Client: What chemical problem does this site on the winged helix-turn-helix transcriptional regulator from Clostridium scindens pose?

Consultant: Aromatic and charged side chains share a helical face beside a loop, so a nanobody must cover greasy surface while satisfying polar groups. The structures and binding outcomes here are computed, not measured.

Client: The target is: MEQIEMNYPKEFDELVDSFYEIERILNALEKKPRTYGAENLLYSGEAHTLKIIAENEGLTQKALSELMYRTKGATSIMVDKLVKKGLIIKSSGRGDQRKNTLCLTEEGKTVNKNHLKYDEDWIASWFHSMEISPEQLATTNEVIKKCIEYYKKNFIGQNSCP

The starting nanobody, numbered sequentially, is our first template: QVQLVESGGGLVQAGGSLRLSCAASGATFSIAEITWFRQAPGKEREFVAAVTLRSGITTYLPSVKGRFTISRDNAKNTVYLQMSSLKPEDTAVYYCGGGPIPGYRDPDDIDYWGQGTQVTVSS

Co-folded model of the target and the binder:
Amino acid sequence: MEQIEMNYPKEFDELVDSFYEIERILNALEKKPRTYGAENLLYSGEAHTLKIIAENEGLTQKALSELMYRTKGATSIMVDKLVKKGLIIKSSGRGDQRKNTLCLTEEGKTVNKNHLKYDEDWIASWFHSMEISPEQLATTNEVIKKCIEYYKKNFIGQNSCP
Amino acid sequence: QVQLVESGGGLVQAGGSLRLSCAASGATFSIAEITWFRQAPGKEREFVAAVTLRSGITTYLPSVKGRFTISRDNAKNTVYLQMSSLKPEDTAVYYCGGGPIPGYRDPDDIDYWGQGTQVTVSS
């Protein structure tokens, strides 16, 4: 008969603390809008949402909220911002009676393409400064994926039953 | 640990041309974008043009678009601003700035600055 262990190594505390610190840093960066090679200024949340729509063109706002881990209300606000900026359109699908689906405009496609290239430029700059081995990357990615699945199951699943 | 040095400023008559250079040294791999700003007397620093060093994406202040061209020479760690059809309102100190995150246009978000080079356009 095995007893359930309630303790954990301090390295896991350190990992969890690192997640919170990264979150605080990323939230601070969120307050600083950027251009993505066009004259439109976007916050990082807007650029990320545009990318999700680009990868899933034709999705509904409901599907988008699920992919973003956001409420339907927060998703609707974000969609309206992107429509106002001329980056996406809501399409009701002529002749098929579908609810509003989301697609990029031509400007939205250009902004998203530039967003991806800006991210590559940024990531390359940071990667070279960190001196990380391929083995460290592989092991870290495995751990992070386990953390993501745990968070989805335990903190998101209460509001989005599969 | 990153140094940016501008050169190529001077006095030129309206309608003339100048080429500014921004030479980067030190830990230049930490710079993803080089940006030109300018500051006229009594005014705030104003974005002029930028280029990403890996992808080559360029952006321009609307009033200089078509007259100024930003380009890069990664082998020399140098970015150029070719200025043509210069006007007296282009008179300013020109600064290059740089940082690891591309797309910032507020001077307060720029990580590294050069000392500036004067451009004066006479009538």

Its T59 rests against target G37, and its G103 hydrogen-bonds backbone to backbone with target T35. Do T59N and G103S together do anything to binding?

Consultant: Yes, they greatly weaken predicted binding, leaving no reliable pose. Serine may disturb a backbone shape that glycine allows, but either substitution could be responsible.

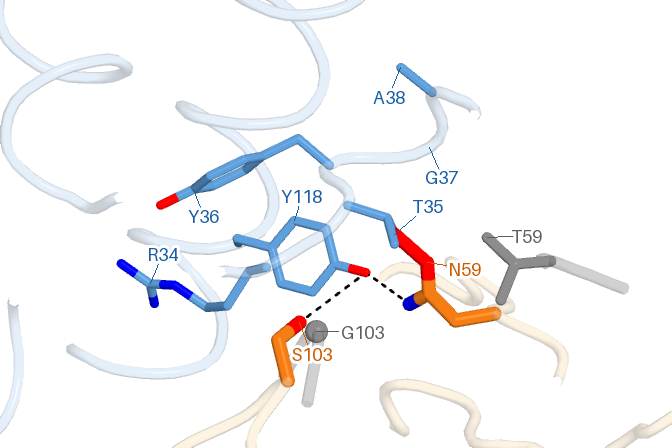
G103S and T59N near target T35 and G37, with old side chains gray, new ones orange and target residues blue. These views use one predicted model apiece and draw its polar contacts as dashes; the text follows the consensus of the predictions, so the two can differ.

Client: Binder P100 grazes target W122 and S125. Which way does P100R move binding?

Consultant: Neither way appreciably, in the prediction. Arginine only brushes W122, suggesting this side chain contributes little. We keep proline.

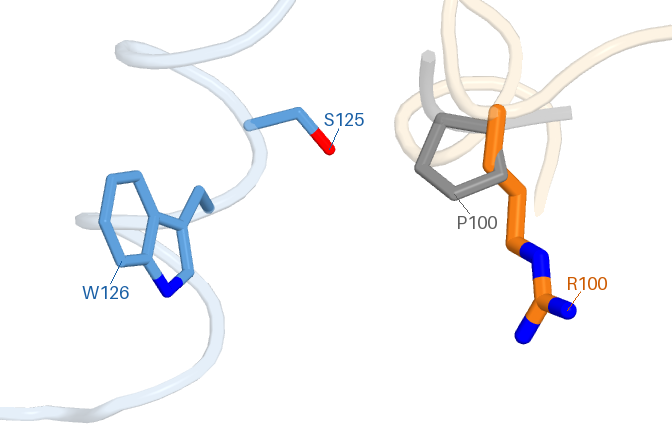
P100R beside target S125 and W126.

Client: Binder I101 lies against target R34 and W122. Does I101V gain or lose affinity?

Consultant: Neither; predicted affinity is about unchanged. Valine touches the same residues, so a shorter branched hydrophobe apparently suffices. Isoleucine stays.

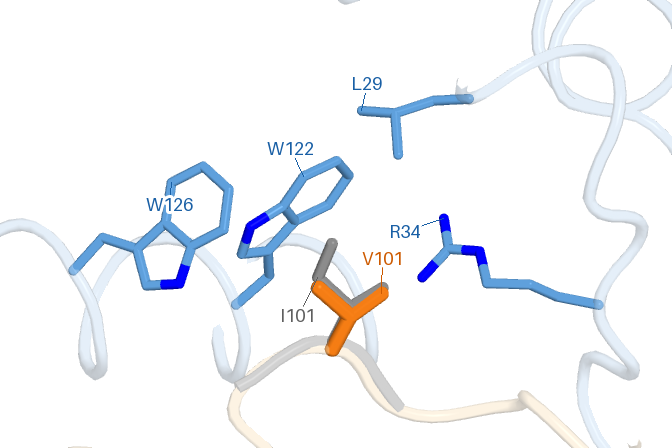
I101V with target L29, R34 and W122.

Client: Binder F29 contacts target H128, while binder R54 touches target D121 and A124 and hydrogen-bonds to H128. How do F29L and R54I change affinity?

Consultant: They probably raise it, and this candidate becomes the template. Leucine still meets H128. Isoleucine gives up the bond to H128 but lies against D121 and bonds to it through the backbone. Binder T52 also gains packing on D121, and binder P100 a backbone bond to target S125. The loops may sit closer with smaller side chains, though neither substitution can be credited alone.

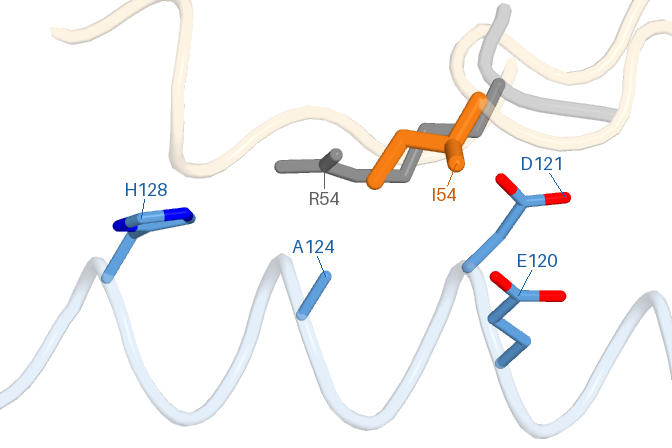
R54I near target E120, D121, A124 and H128.

Client: Binder P102 nestles against target Y118 and W122, its backbone bonded to target R34. Is P102G going to bind worse?

Consultant: Yes, far worse by prediction, with no dependable pose. Glycine removes a ring suited to aromatic neighbours and probably loosens CDR3.

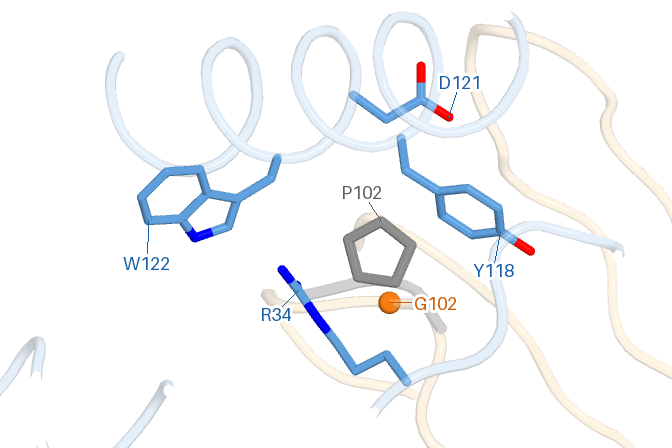
P102G among target R34, Y118, D121 and W122.

Client: Binder S55 touches target K117 and hydrogen-bonds to target D121 through both backbone and side chain. Does S55R affect binding at all?

Consultant: Yes, predicted binding collapses, and no convincing pose remains. Arginine might seem a natural partner for aspartate, but it probably cannot fit where the small hydroxyl sits.

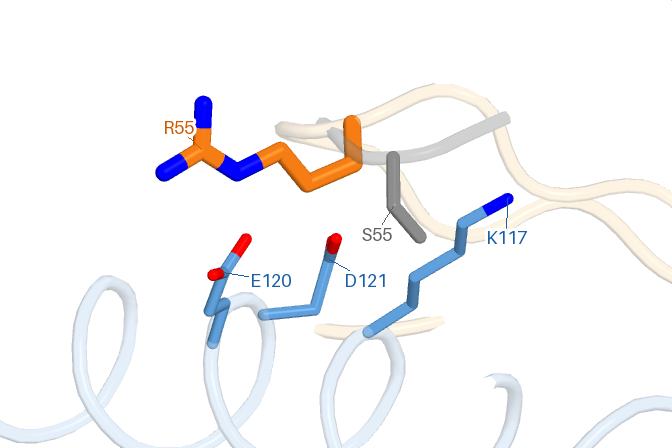
S55R beside target K117, E120 and D121.

Client: Next to that serine, binder I57 covers target N114, K117 and Y118. What direction does binding take with S55Q and I57D?

Consultant: Steeply downward in the model, without a trustworthy pose. Glutamine may be too long for the serine's bonding geometry, and aspartate puts charge against an aromatic ring. Their effects can't be separated.

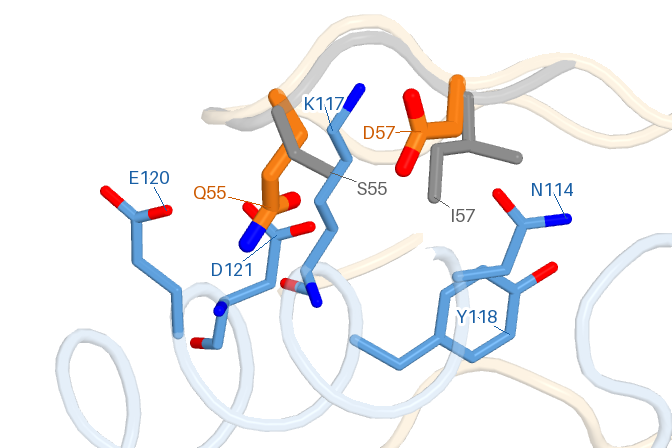
S55Q and I57D laid onto the template's pose, near target N114, K117, Y118 and D121.

Client: Tell me whether I57Y alone, replacing that same packing isoleucine, gains or loses affinity.

Consultant: It loses predicted affinity. Tyrosine keeps the old partners, reaches target G37 and hydrogen-bonds to N114, while binder R105 gains a bond to Y118. But binder P100 loses its bond to target S125. Perhaps the bulky ring shifts the nanobody; added contacts need not mean a better fit.

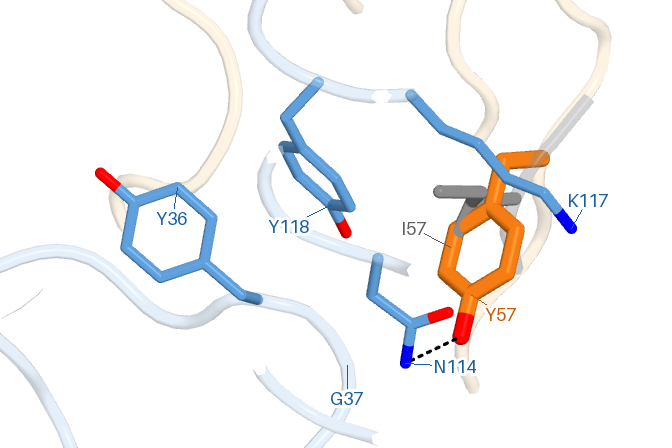
I57Y with target G37, N114, K117 and Y118.

Client: Binder I54 and S55 both touch and hydrogen-bond to target D121. What do I54V and S55G do to affinity?

Consultant: They probably lower it drastically; no pose is credible. Losing the serine hydroxyl is a plausible cause, consistent with the other changes at 55, although valine may contribute.

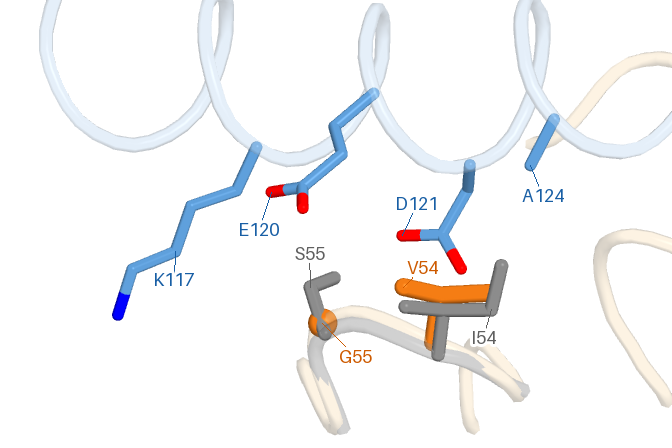
I54V and S55G near target K117, E120, D121 and A124.

Client: Back to binder T59, against target G37. Will T59V bind worse?

Consultant: No, it is expected to bind about equally. Similarly shaped valine keeps that contact, so the hydroxyl seems dispensable. Binder R105 picks up a bond to target Y118, but the template stands.

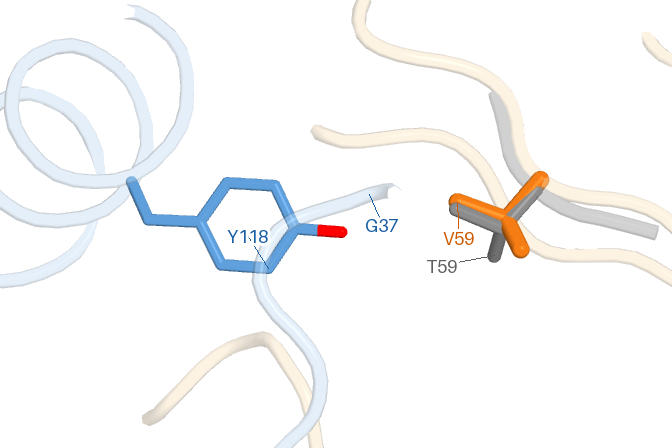
T59V beside target G37 and Y118.

Client: Does I101G, removing the side chain that meets target R34 and W122, do anything to binding?

Consultant: Yes, it weakens modelled binding. Glycine scarcely reaches W122 and loses R34. Since valine was tolerated, this position seems to need some hydrophobic bulk.

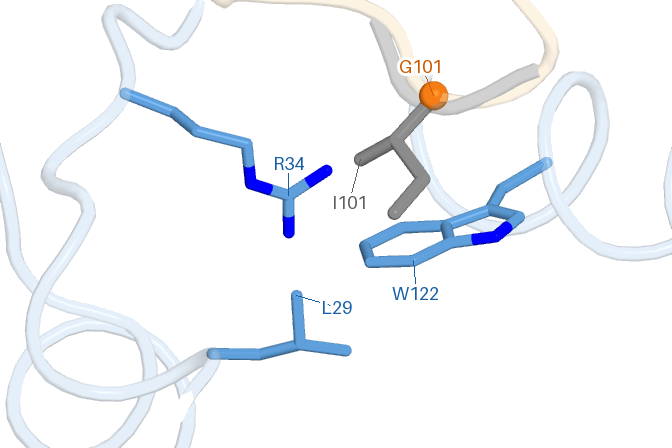
I101G with target L29, R34 and W122.

Client: Binder S30 now only skims target S125 and S129, and binder Y104 leans on target K32 and R34. Which way does binding go with S30D and Y104N?

Consultant: Downward, the prediction says. Aspartate's backbone bonds to S125, binder P100 loses its own bond there, and asparagine merely grazes R34. Losing a ring that lay along those long basic side chains could explain it, but aspartate may share the blame.

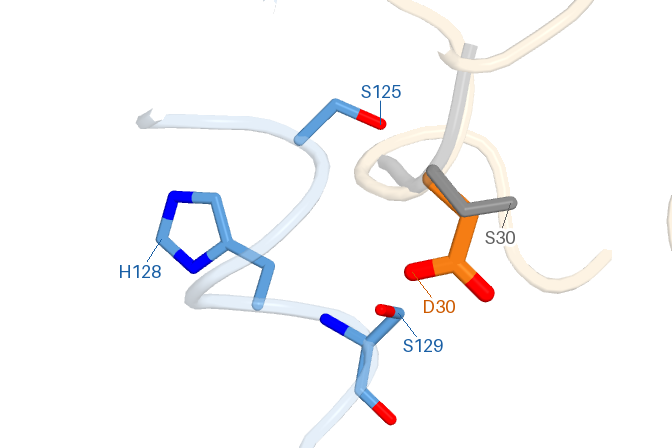
S30D near target S125, H128 and S129.

Client: Binder I57 covers target N114, K117 and Y118, while binder P107 has no lasting target contact. Does the candidate with I57V and P107A gain or lose affinity?

Consultant: It gains predicted affinity and becomes the template. Valine keeps K117 and Y118 but releases N114, alanine makes no lasting contact either, and binder R105 bonds to Y118. A smaller residue at 57 may fit more easily, or alanine may relax CDR3; the contacts don't settle it.

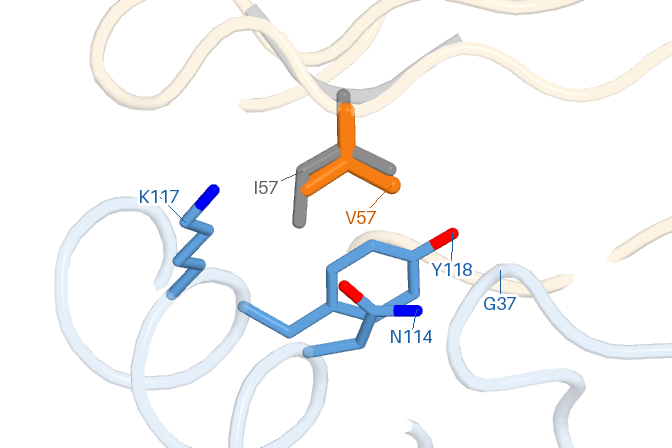
I57V with target G37, N114, K117 and Y118.

Client: Binder R105 now touches target T35 as well as bonding to Y118. How does R105T change affinity?

Consultant: It probably raises it, so threonine joins the template. It keeps T35 and forfeits the Y118 bond. Binder V57 reaches target N114, binder I101 reaches target L29, and binder T59 moves from target G37 to T35. Removing a long, charged side chain may let its neighbours settle in.

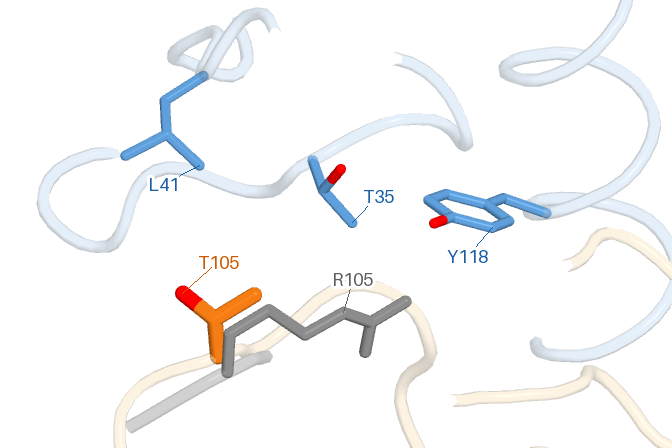
R105T near target T35, L41 and Y118.

Client: Binder S30 lightly touches target S125 and S129, and binder P100 bonds through its backbone to S125. Will S30I with P100R bind worse?

Consultant: No, about equally in the model, so neither is kept. Isoleucine adds a backbone bond to S125 and packing against target H128 and S129, while arginine retains proline's backbone bond. The contacts don't explain why the extra packing brings no gain.

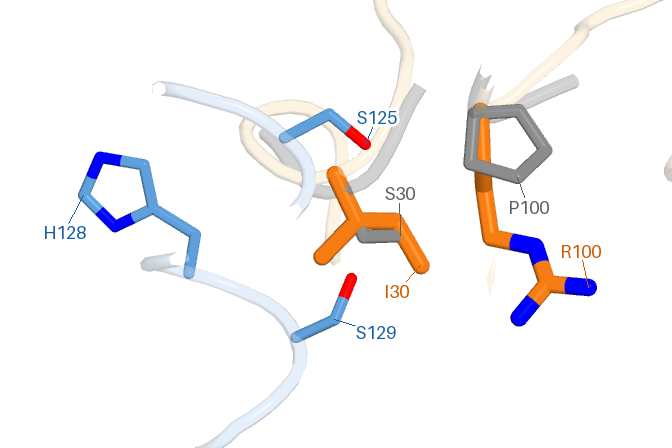
S30I and P100R near target S125, H128 and S129.

Client: Which design comes out best overall?

Consultant: The template carrying F29L, R54I, I57V, R105T and P107A. It is predicted to bind far better than the start, with moderate confidence in its interface.

Its sequence is: QVQLVESGGGLVQAGGSLRLSCAASGATLSIAEITWFRQAPGKEREFVAAVTLISGVTTYLPSVKGRFTISRDNAKNTVYLQMSSLKPEDTAVYYCGGGPIPGYTDADDIDYWGQGTQVTVSS

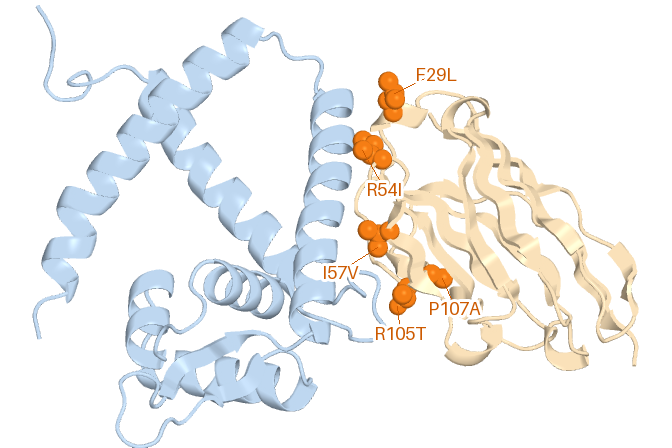
The final complex, with target pale blue, binder pale orange and side chains that differ from the start as orange spheres.

Client: So what does this target want from a binder?

Consultant: The predictions favor a close fit around target D121 and the aromatics Y118 and W122. In CDR2, that means small, hydrogen-bonding serine at 55, neighbouring backbone bonds to D121, and a compact hydrophobe at 57. In CDR3, they favor proline at 102, a branched hydrophobe at 101, and threonine over arginine at 105.

Binder G103 and Y104 hold the target's loop and seem worth keeping, though each was changed only in a pair. Binder D109 forms a salt bridge with target K32 but is untested. Leucine at 29 with isoleucine at 54 is favored as a pair, while position 59 accepts threonine or valine and 100 accepts proline or arginine.

The predictions argue against arginine at 55, tyrosine at 57, and glycine at 101 or 102, whether the trouble is crowding the helix or stripping away the side chains that cover it.